The target is a response regulator receiver domain-containing protein from Haloferacales: MTEGDALILAVASRSRNLELMTKLLDEAGYRVLTADDIDEFDELLQEADGVSLTVLDIDGFTGEIWDRCERLQSLDVPILVLAKRLSSEVRQKALSLGARQLLEKPVRKGELRQSVQSLVAVQRPSE

The starting binder is a nanobody (VHH): QVQLVESGGGLVQAGGSLRLSCAASGFTFGPWIMAWYRQAPGKQRELVAAISDDGRTDYADFVKGRFTISRGNAKNTVYLQMNSLSVEDTAVYYCATNDQIIEDGRMAYWGQGTQVTVSS

Backbone model:
């Protein structure tokens, strides 16, 4: 049983992590679009309407990633942030830009799947 | 939590065979990958064989078709069938798995190891 046709953006600079994120989301039944750099991310933001959630691994990106979070916030797209280290500075920045949840890597498969399911369910209150 | 228990090691003559087993527990969703590594005295631990959750396998060059990795149907169990053993295969063999998104692609969990000794 799928989680419906929810569209998820998966963004990570490290290809191995992006592959694992995508595999997990595909197995859960979501439609997934991926980006491994800022340019691809910008292309996705221009083309993809009706995005239910962005799963964003911030490691390896420069500060430009926060501009994209700001754009997602303006579009009312929830963000799940993954990071190697959730310093107080990173935590404050992500939350100020509308991140709905923050997970510190390493993240187990089940934990990530559960968080995604929870965040997508909130986006569909009339289910 | 996660436990990996290897078995099947021992002493065998050159040319012989051994079958290693690893029983894994503590996973709600099965791991992405299960693998065998080995470490000979004075050497670094090295990959022997890996099998992903979709069945794809990967073998180190030194295996040369002599070893086969496989997964059990009913449990999170992985096997290594080792044939045509030589003295060069003497090492401690470790089971390793991963169910995490982590930096550097490291294995998340390791067993205690099982000794394989090949005599001439």
């Amino acid at each position: 049983m799928t989680e419906g046709d929810a569209l998820i953006l998966a963004v990570a600079s490290r290809s191995r992590n992006l592959e694992l994120m995508t595999k997990l989301l595909d197995e859960a039944g979501y439609r997934v679009l991926t980006a491994d750099d800022i340019d691809e991310f910008d292309e996705l933001l221009q083309e993809a309407d009706g995005v239910s959630l962005t799963v964003l691994d911030i490691d390896g990106f420069t500060g430009e990633i926060w501009d994209r979070c700001e754009r997602l916030q303006s579009l009312d797209v929830p963000i799940l942030v993954l990071a190697k280290r959730l310093s107080s500075e990173v935590r404050q920045k992500a939350l100020s830009l509308g991140a709905r949840q923050l997970l510190e890597k390493p993240v187990r498969k089940g934990e990530l799947r559960q968080s995604v399911q929870s965040l997508v369910a909130v986006q569909r209150p009339s289910e | 939590q996660v436990q990996l228990v290897e078995s099947g090691g021992g002493l065998v003559q050159a040319g012989g065979s051994l079958r290693l087993s690893c029983a894994a527990s503590g996973f709600t969703f099965g791991p992405w990958i299960m693998a065998w590594y080995r470490q000979a005295p004075g050497k670094q631990r090295e990959l022997v064989a890996a099998i992903s959750d979709d069945g794809r396998t990967d073998y180190a060059d030194f295996v040369k078709g002599r070893f086969t990795i496989s997964r059990g149907n009913a449990k999170n169990t992985v096997y290594l069938q080792m044939n045509s053993l030589s003295v060069e295969d003497t090492a401690v063999y470790y089971c390793a798995t991963n169910d995490q998104i982590i930096e550097d692609g490291r294995m998340a969990y390791w067993g205690q190891g099982t000794q394989v000794t090949v005599s001439s």

The site is rich in positive charge. On one side, a target helix presents Arg16, Asn17, Lys23 and Glu27 around the hydrophobic Leu20, Met21 and Leu24. On the other, a loop from Lys105 to Arg108 leads into a helix bearing Lys109 and Arg113. The binder's CDR3 runs along this loop, while CDR1 and CDR2 meet the helices.

All structures and binding outcomes here are computed, and none is measured. Residues are numbered sequentially along each chain, not by an antibody scheme. Each variant is compared with its template, the best design so far.

## Positions 99 and 105

What does D99G+G105S, in CDR3, do to the starting design?

Predicted affinity decreases sharply, and the template stays. The binder's Asp99 forms a salt bridge with target Arg108 and a backbone hydrogen bond with Lys109, while its Gly105 only grazes target Arg16. The variant cannot be placed reliably, so its contacts are unknown. Losing the charge and loosening the backbone at 99 is a plausible cause, but the mutations are not tested separately.

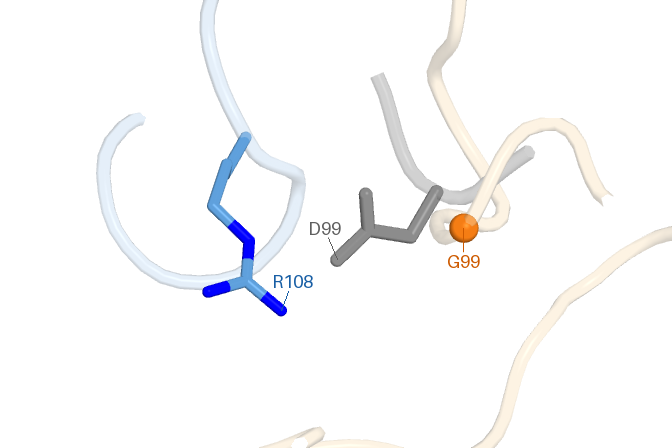
D99G near target Arg108, overlaid on the template's pose, with the old side chain gray, the new orange and the target's residues blue. These views use one predicted model apiece and draw its polar contacts as dashes; only those that persist from model to model count as bonds in the text.

## Positions 102 and 105

How does I102S+G105D fare in CDR3?

It brings a large increase in predicted affinity and becomes the template. Ser102 rests on target Pro106, as isoleucine does, and adds hydrogen bonds from its backbone to target Arg14 and Asn17. Asp105 turns a marginal contact into salt bridges with target Arg14 and Arg16. Elsewhere, binder Asp53 gains a bridge to target Lys109, and binder Glu103 loses one to Arg14. The added polar contacts seem to suit this basic edge, though neither mutation can be credited alone.

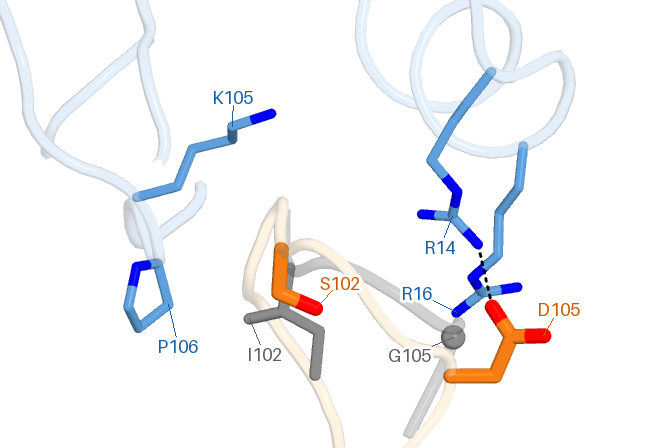
I102S+G105D with target Arg14, Arg16, Lys105 and Pro106.

## Position 29

What follows from F29D in CDR1?

Predicted affinity increases, and the mutation is carried forward. Phe29 lies against target Lys109, Gly110 and Arg113. Aspartate still touches both basic residues and forms a salt bridge with Arg113. That pairing probably outweighs the lost ring, and the gain comes even though binder Asp105 loses its bridge to target Arg16.

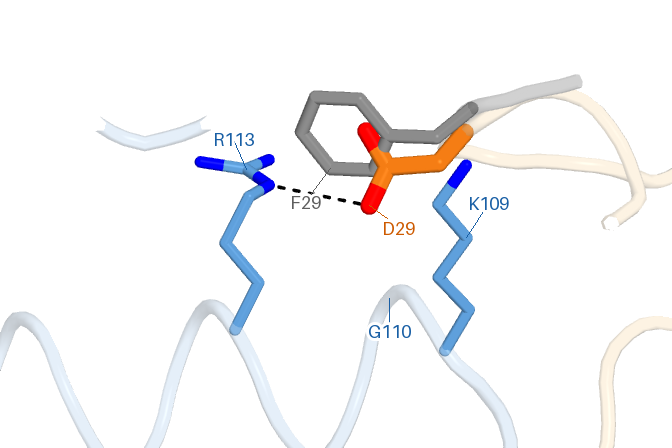
F29D beside target Lys109, Gly110 and Arg113.

## Position 109

What is the effect of Y109T in CDR3?

The mutation decreases predicted affinity and is not kept. The binder's Tyr109 hydrogen-bonds to target Arg108, which the shorter threonine scarcely reaches. The backbone of binder Gly26 also loses its bond to Arg108, suggesting that tyrosine helps hold the arginine in place.

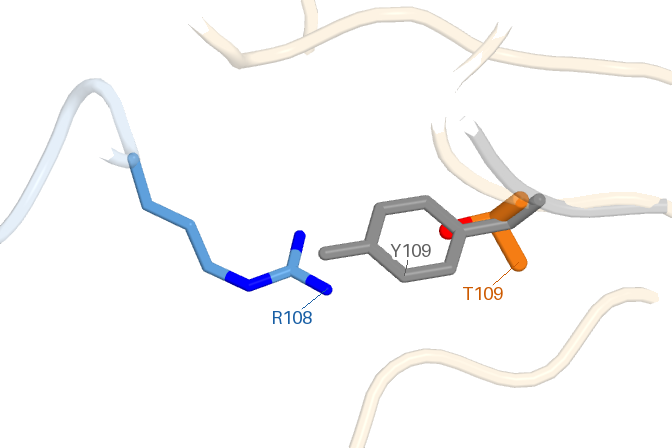
Y109T beside target Arg108.

## Position 29

How does the template respond to D29W in CDR1?

Its predicted affinity decreases, so Asp29 stays. Tryptophan covers target Lys109, Gly110 and Arg113 much as phenylalanine does, but gives up the salt bridge to Arg113. Binder Asp105 regains its bridge to target Arg16 without making up the difference. Charge appears more useful at 29 than aromatic surface.

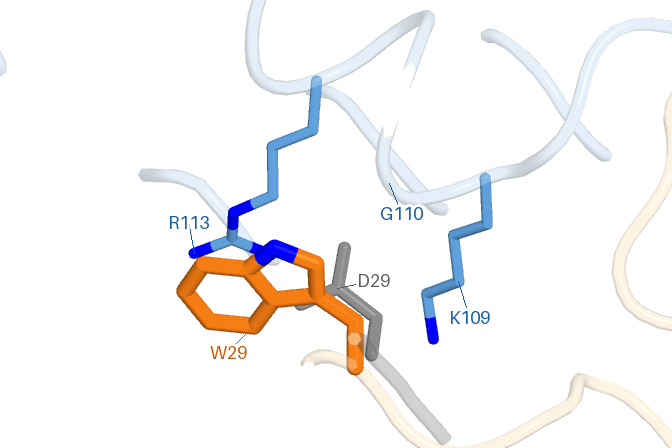
D29W with target Lys109, Gly110 and Arg113.

## Positions 30 and 58

What happens with G30S+D58N, in CDR1 and CDR2?

Predicted affinity is essentially unchanged, and the template stays. Binder residue 30 hydrogen-bonds to target Lys109 through its backbone, which serine can do as well as glycine. Residue 58 has no lasting contact with the target as either aspartate or asparagine, which fits the neutral result.

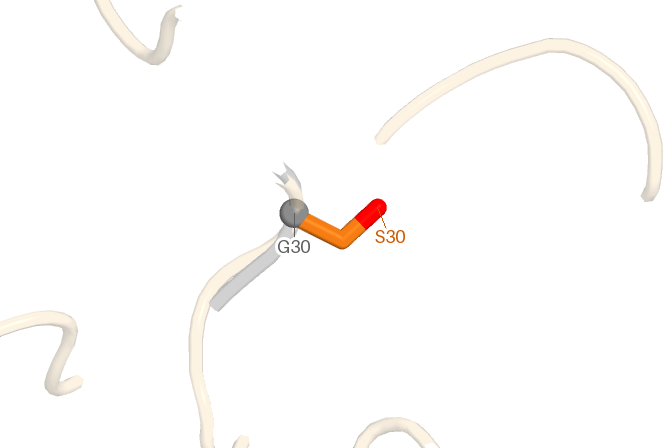
G30S, with no target residue near enough to be drawn.

## Position 52

Where does S52R, in CDR2, leave the design?

Predicted affinity holds about level, and the mutation is not adopted. Ser52 only brushes target Lys23, and arginine finds no stable partner. Other contacts shift both ways: binder Asp29 gains a hydrogen bond to the backbone of target Gly110, while binder Asp54 loses a salt bridge to Lys23, and some packing against target Met21 and Leu24 disappears. These shifts may be minor or may cancel.

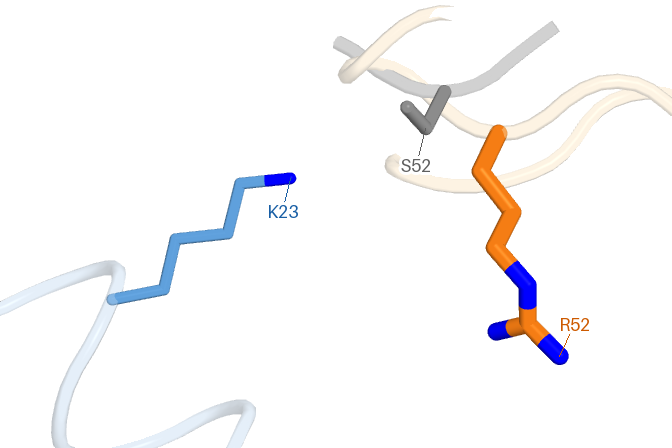
S52R near target Lys23.

## Position 109

What does Y109N do in CDR3?

A decrease in predicted affinity follows, and the template keeps Tyr109. Asparagine can form hydrogen bonds, yet it hardly meets target Arg108, and tyrosine's bond is lost. Binder Ile101 also loses contact with target Met21. Together with Y109T, this suggests that a polar group here needs a long enough side chain to deliver it.

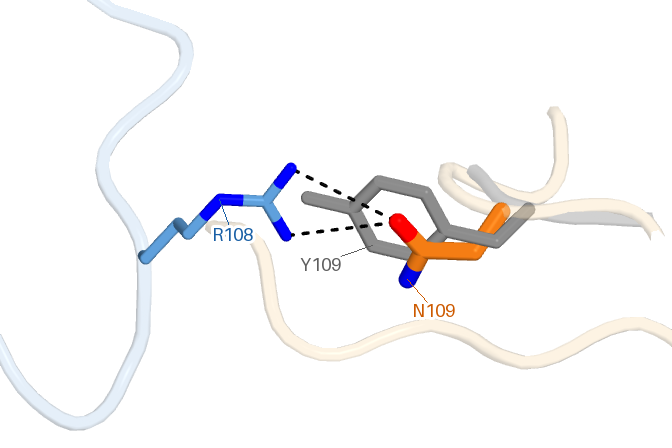
Y109N beside target Arg108.

## Position 100

How does Q100T, in CDR3, compare with the template?

The two have about the same predicted affinity, so Gln100 remains. Glutamine lies against target Pro106 and Arg108, and threonine touches these and Val107 too. Meanwhile, binder Asp29 loses packing against target Arg113, and binder Asp54 its bridge to target Lys23. Either side chain seems adequate to line the target loop.

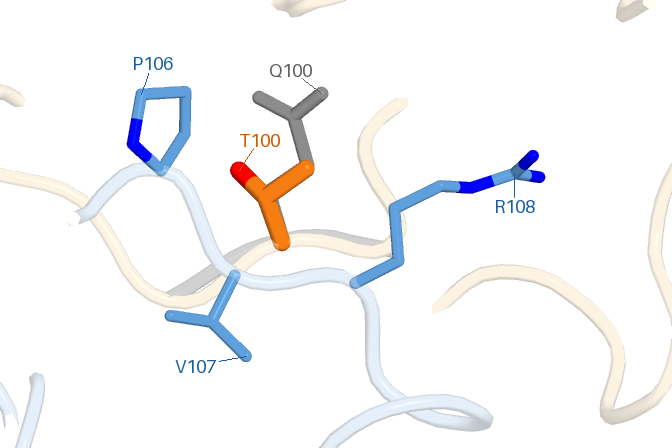
Q100T with target Pro106, Val107 and Arg108.

## Positions 29 and 53

What comes of D29N+D53Y, in CDR1 and CDR2?

Predicted affinity decreases greatly, and both mutations are dropped. In the template, Asp29 pairs with target Arg113, and Asp53 with target Lys23 and Lys109, despite the like charge of target Glu27 nearby. The variant has no dependable modelled position. Removing both acids from this basic surface is a likely cause, and tyrosine's bulk may contribute, but each mutation's share is unknown.

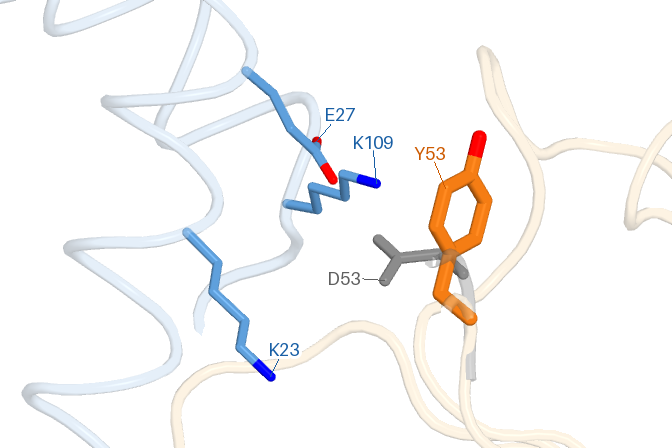
D53Y among target Lys23, Glu27 and Lys109.

## Positions 29 and 100

How does D29W+Q100V, in CDR1 and CDR3, turn out?

The pair decreases predicted affinity, leaving the template in place. Trp29 again trades the salt bridge to target Arg113 for contact across Lys109, Gly110 and Arg113. Val100 keeps glutamine's contacts with target Pro106 and Arg108 and adds Val107. Since D29W alone also gives a decrease, it could account for the result without any harm from valine.

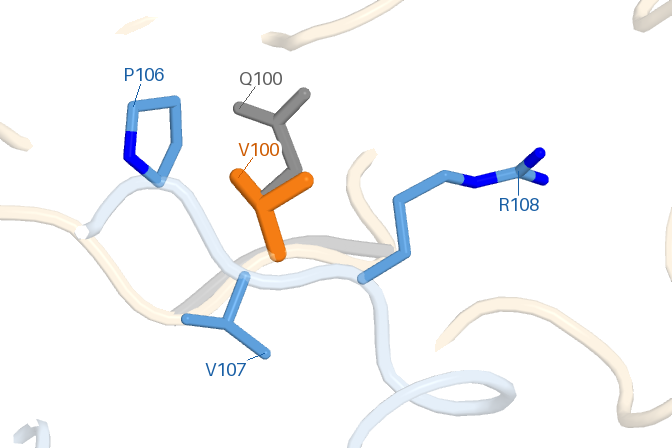
Q100V with target Pro106, Val107 and Arg108.

## Positions 30 and 52

What is the result of G30S+S52T, in CDR1 and CDR2?

There is no appreciable change in predicted affinity, and neither mutation is kept. Ser30 preserves the backbone hydrogen bond to target Lys109. Thr52 makes no steady contact, but serine's touch on target Lys23 is faint to begin with, so there is probably little to lose.

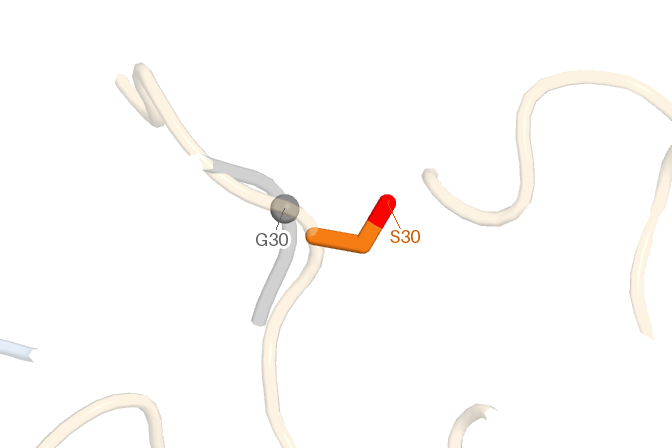
G30S, with no target residue close enough to show.

## Position 103

What does E103Y change in CDR3?

Predicted affinity decreases, and Glu103 stays. The glutamate sits against target Lys84 and Lys105 and forms a salt bridge with the latter, although target Asp57 and Asp59 are close. Tyrosine touches both lysines but loses the bridge. The attraction to Lys105 seems worth more than relief from the neighbouring acids.

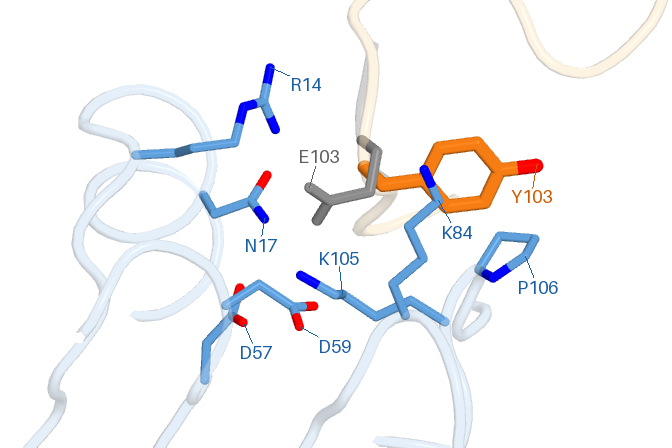
E103Y among target residues including Asp57, Asp59, Lys84 and Lys105.

## Position 103

And what about E103K at the same place?

The decrease in predicted affinity is large, and the template is retained. No trustworthy pose emerges to show the new contacts. Lysine might in principle pair with target Asp57 or Asp59, but it removes glutamate's salt bridge and would bring positive charge toward target Lys84 and Lys105. That repulsion could explain why it fares worse than neutral tyrosine.

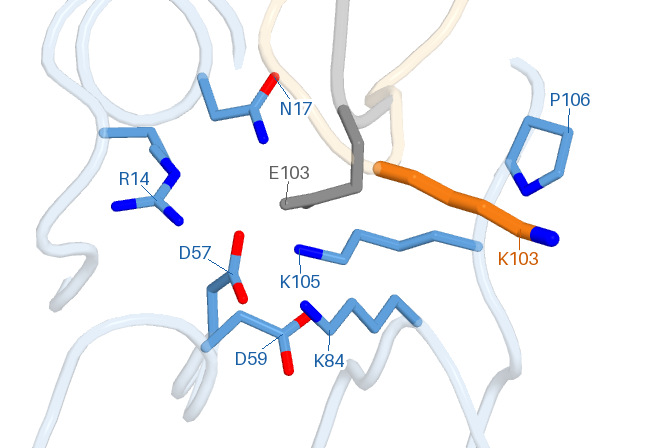
E103K among target residues including Asp57, Asp59, Lys84 and Lys105.

## Positions 99 and 101

How does the design fare with D99E+I101E in CDR3?

Predicted affinity decreases steeply, and the variant is set aside. The template's Asp99 pairs with target Arg108, and its Ile101 nestles against target Asn17, Leu20 and Met21. Their backbones bond to those of target Lys109 and Val107, respectively. The variant's placement is too uncertain to give contacts. A charge at 101 would probably be costly against the hydrophobic patch, and a longer acid at 99 may fit poorly, but these effects cannot be separated.

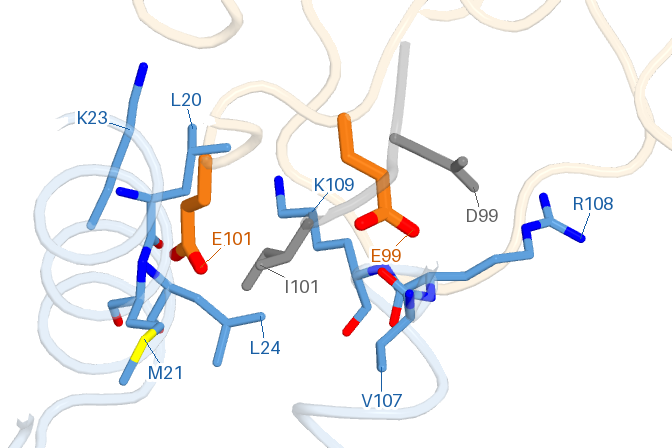
D99E+I101E overlaid on the template's pose, with target residues including Leu20, Met21, Val107, Arg108 and Lys109.

## The resulting design

The best design overall carries F29D+I102S+G105D: QVQLVESGGGLVQAGGSLRLSCAASGFTDGPWIMAWYRQAPGKQRELVAAISDDGRTDYADFVKGRFTISRGNAKNTVYLQMNSLSVEDTAVYYCATNDQISEDDRMAYWGQGTQVTVSS

Its predicted affinity is far higher than that of the starting design, and its interface is modelled with moderate confidence.

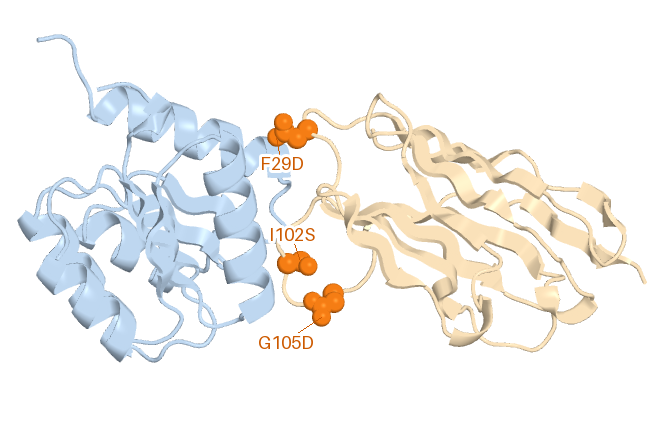
The whole complex, with the target pale blue, the binder pale orange and the side chains of F29D+I102S+G105D as orange spheres.

The predictions favor acidic binder residues placed against the target's basic ones. The clearest cases are Asp29 with target Arg113 and Glu103 with target Lys105. Asp53, facing target Lys23 and Lys109, and Asp99, facing Arg108, fit the pattern, though they are changed only in double mutants. Ser102 and Asp105 are favored as a pair. In the final model Ser102 still bonds to target Asn17, while Asp105 is not among the main contacts, so its role is uncertain.

The favored design also keeps hydrophobic Trp32 and Ile101 on the target patch of Leu20, Met21 and Leu24, although neither is tested alone. It retains CDR3's backbone bonds to target Val107 and Lys109, and a long hydrogen-bonding side chain, Tyr109, that reaches target Arg108. Binder positions 30, 52 and 58 tolerate the mutations tried, as 100 tolerates threonine, without gain. The predictions argue against aromatic residues at 29, short polar ones at 109, removing or especially reversing the charge at 103, and probably losing the acids at 53 and 99 or putting a charge at 101.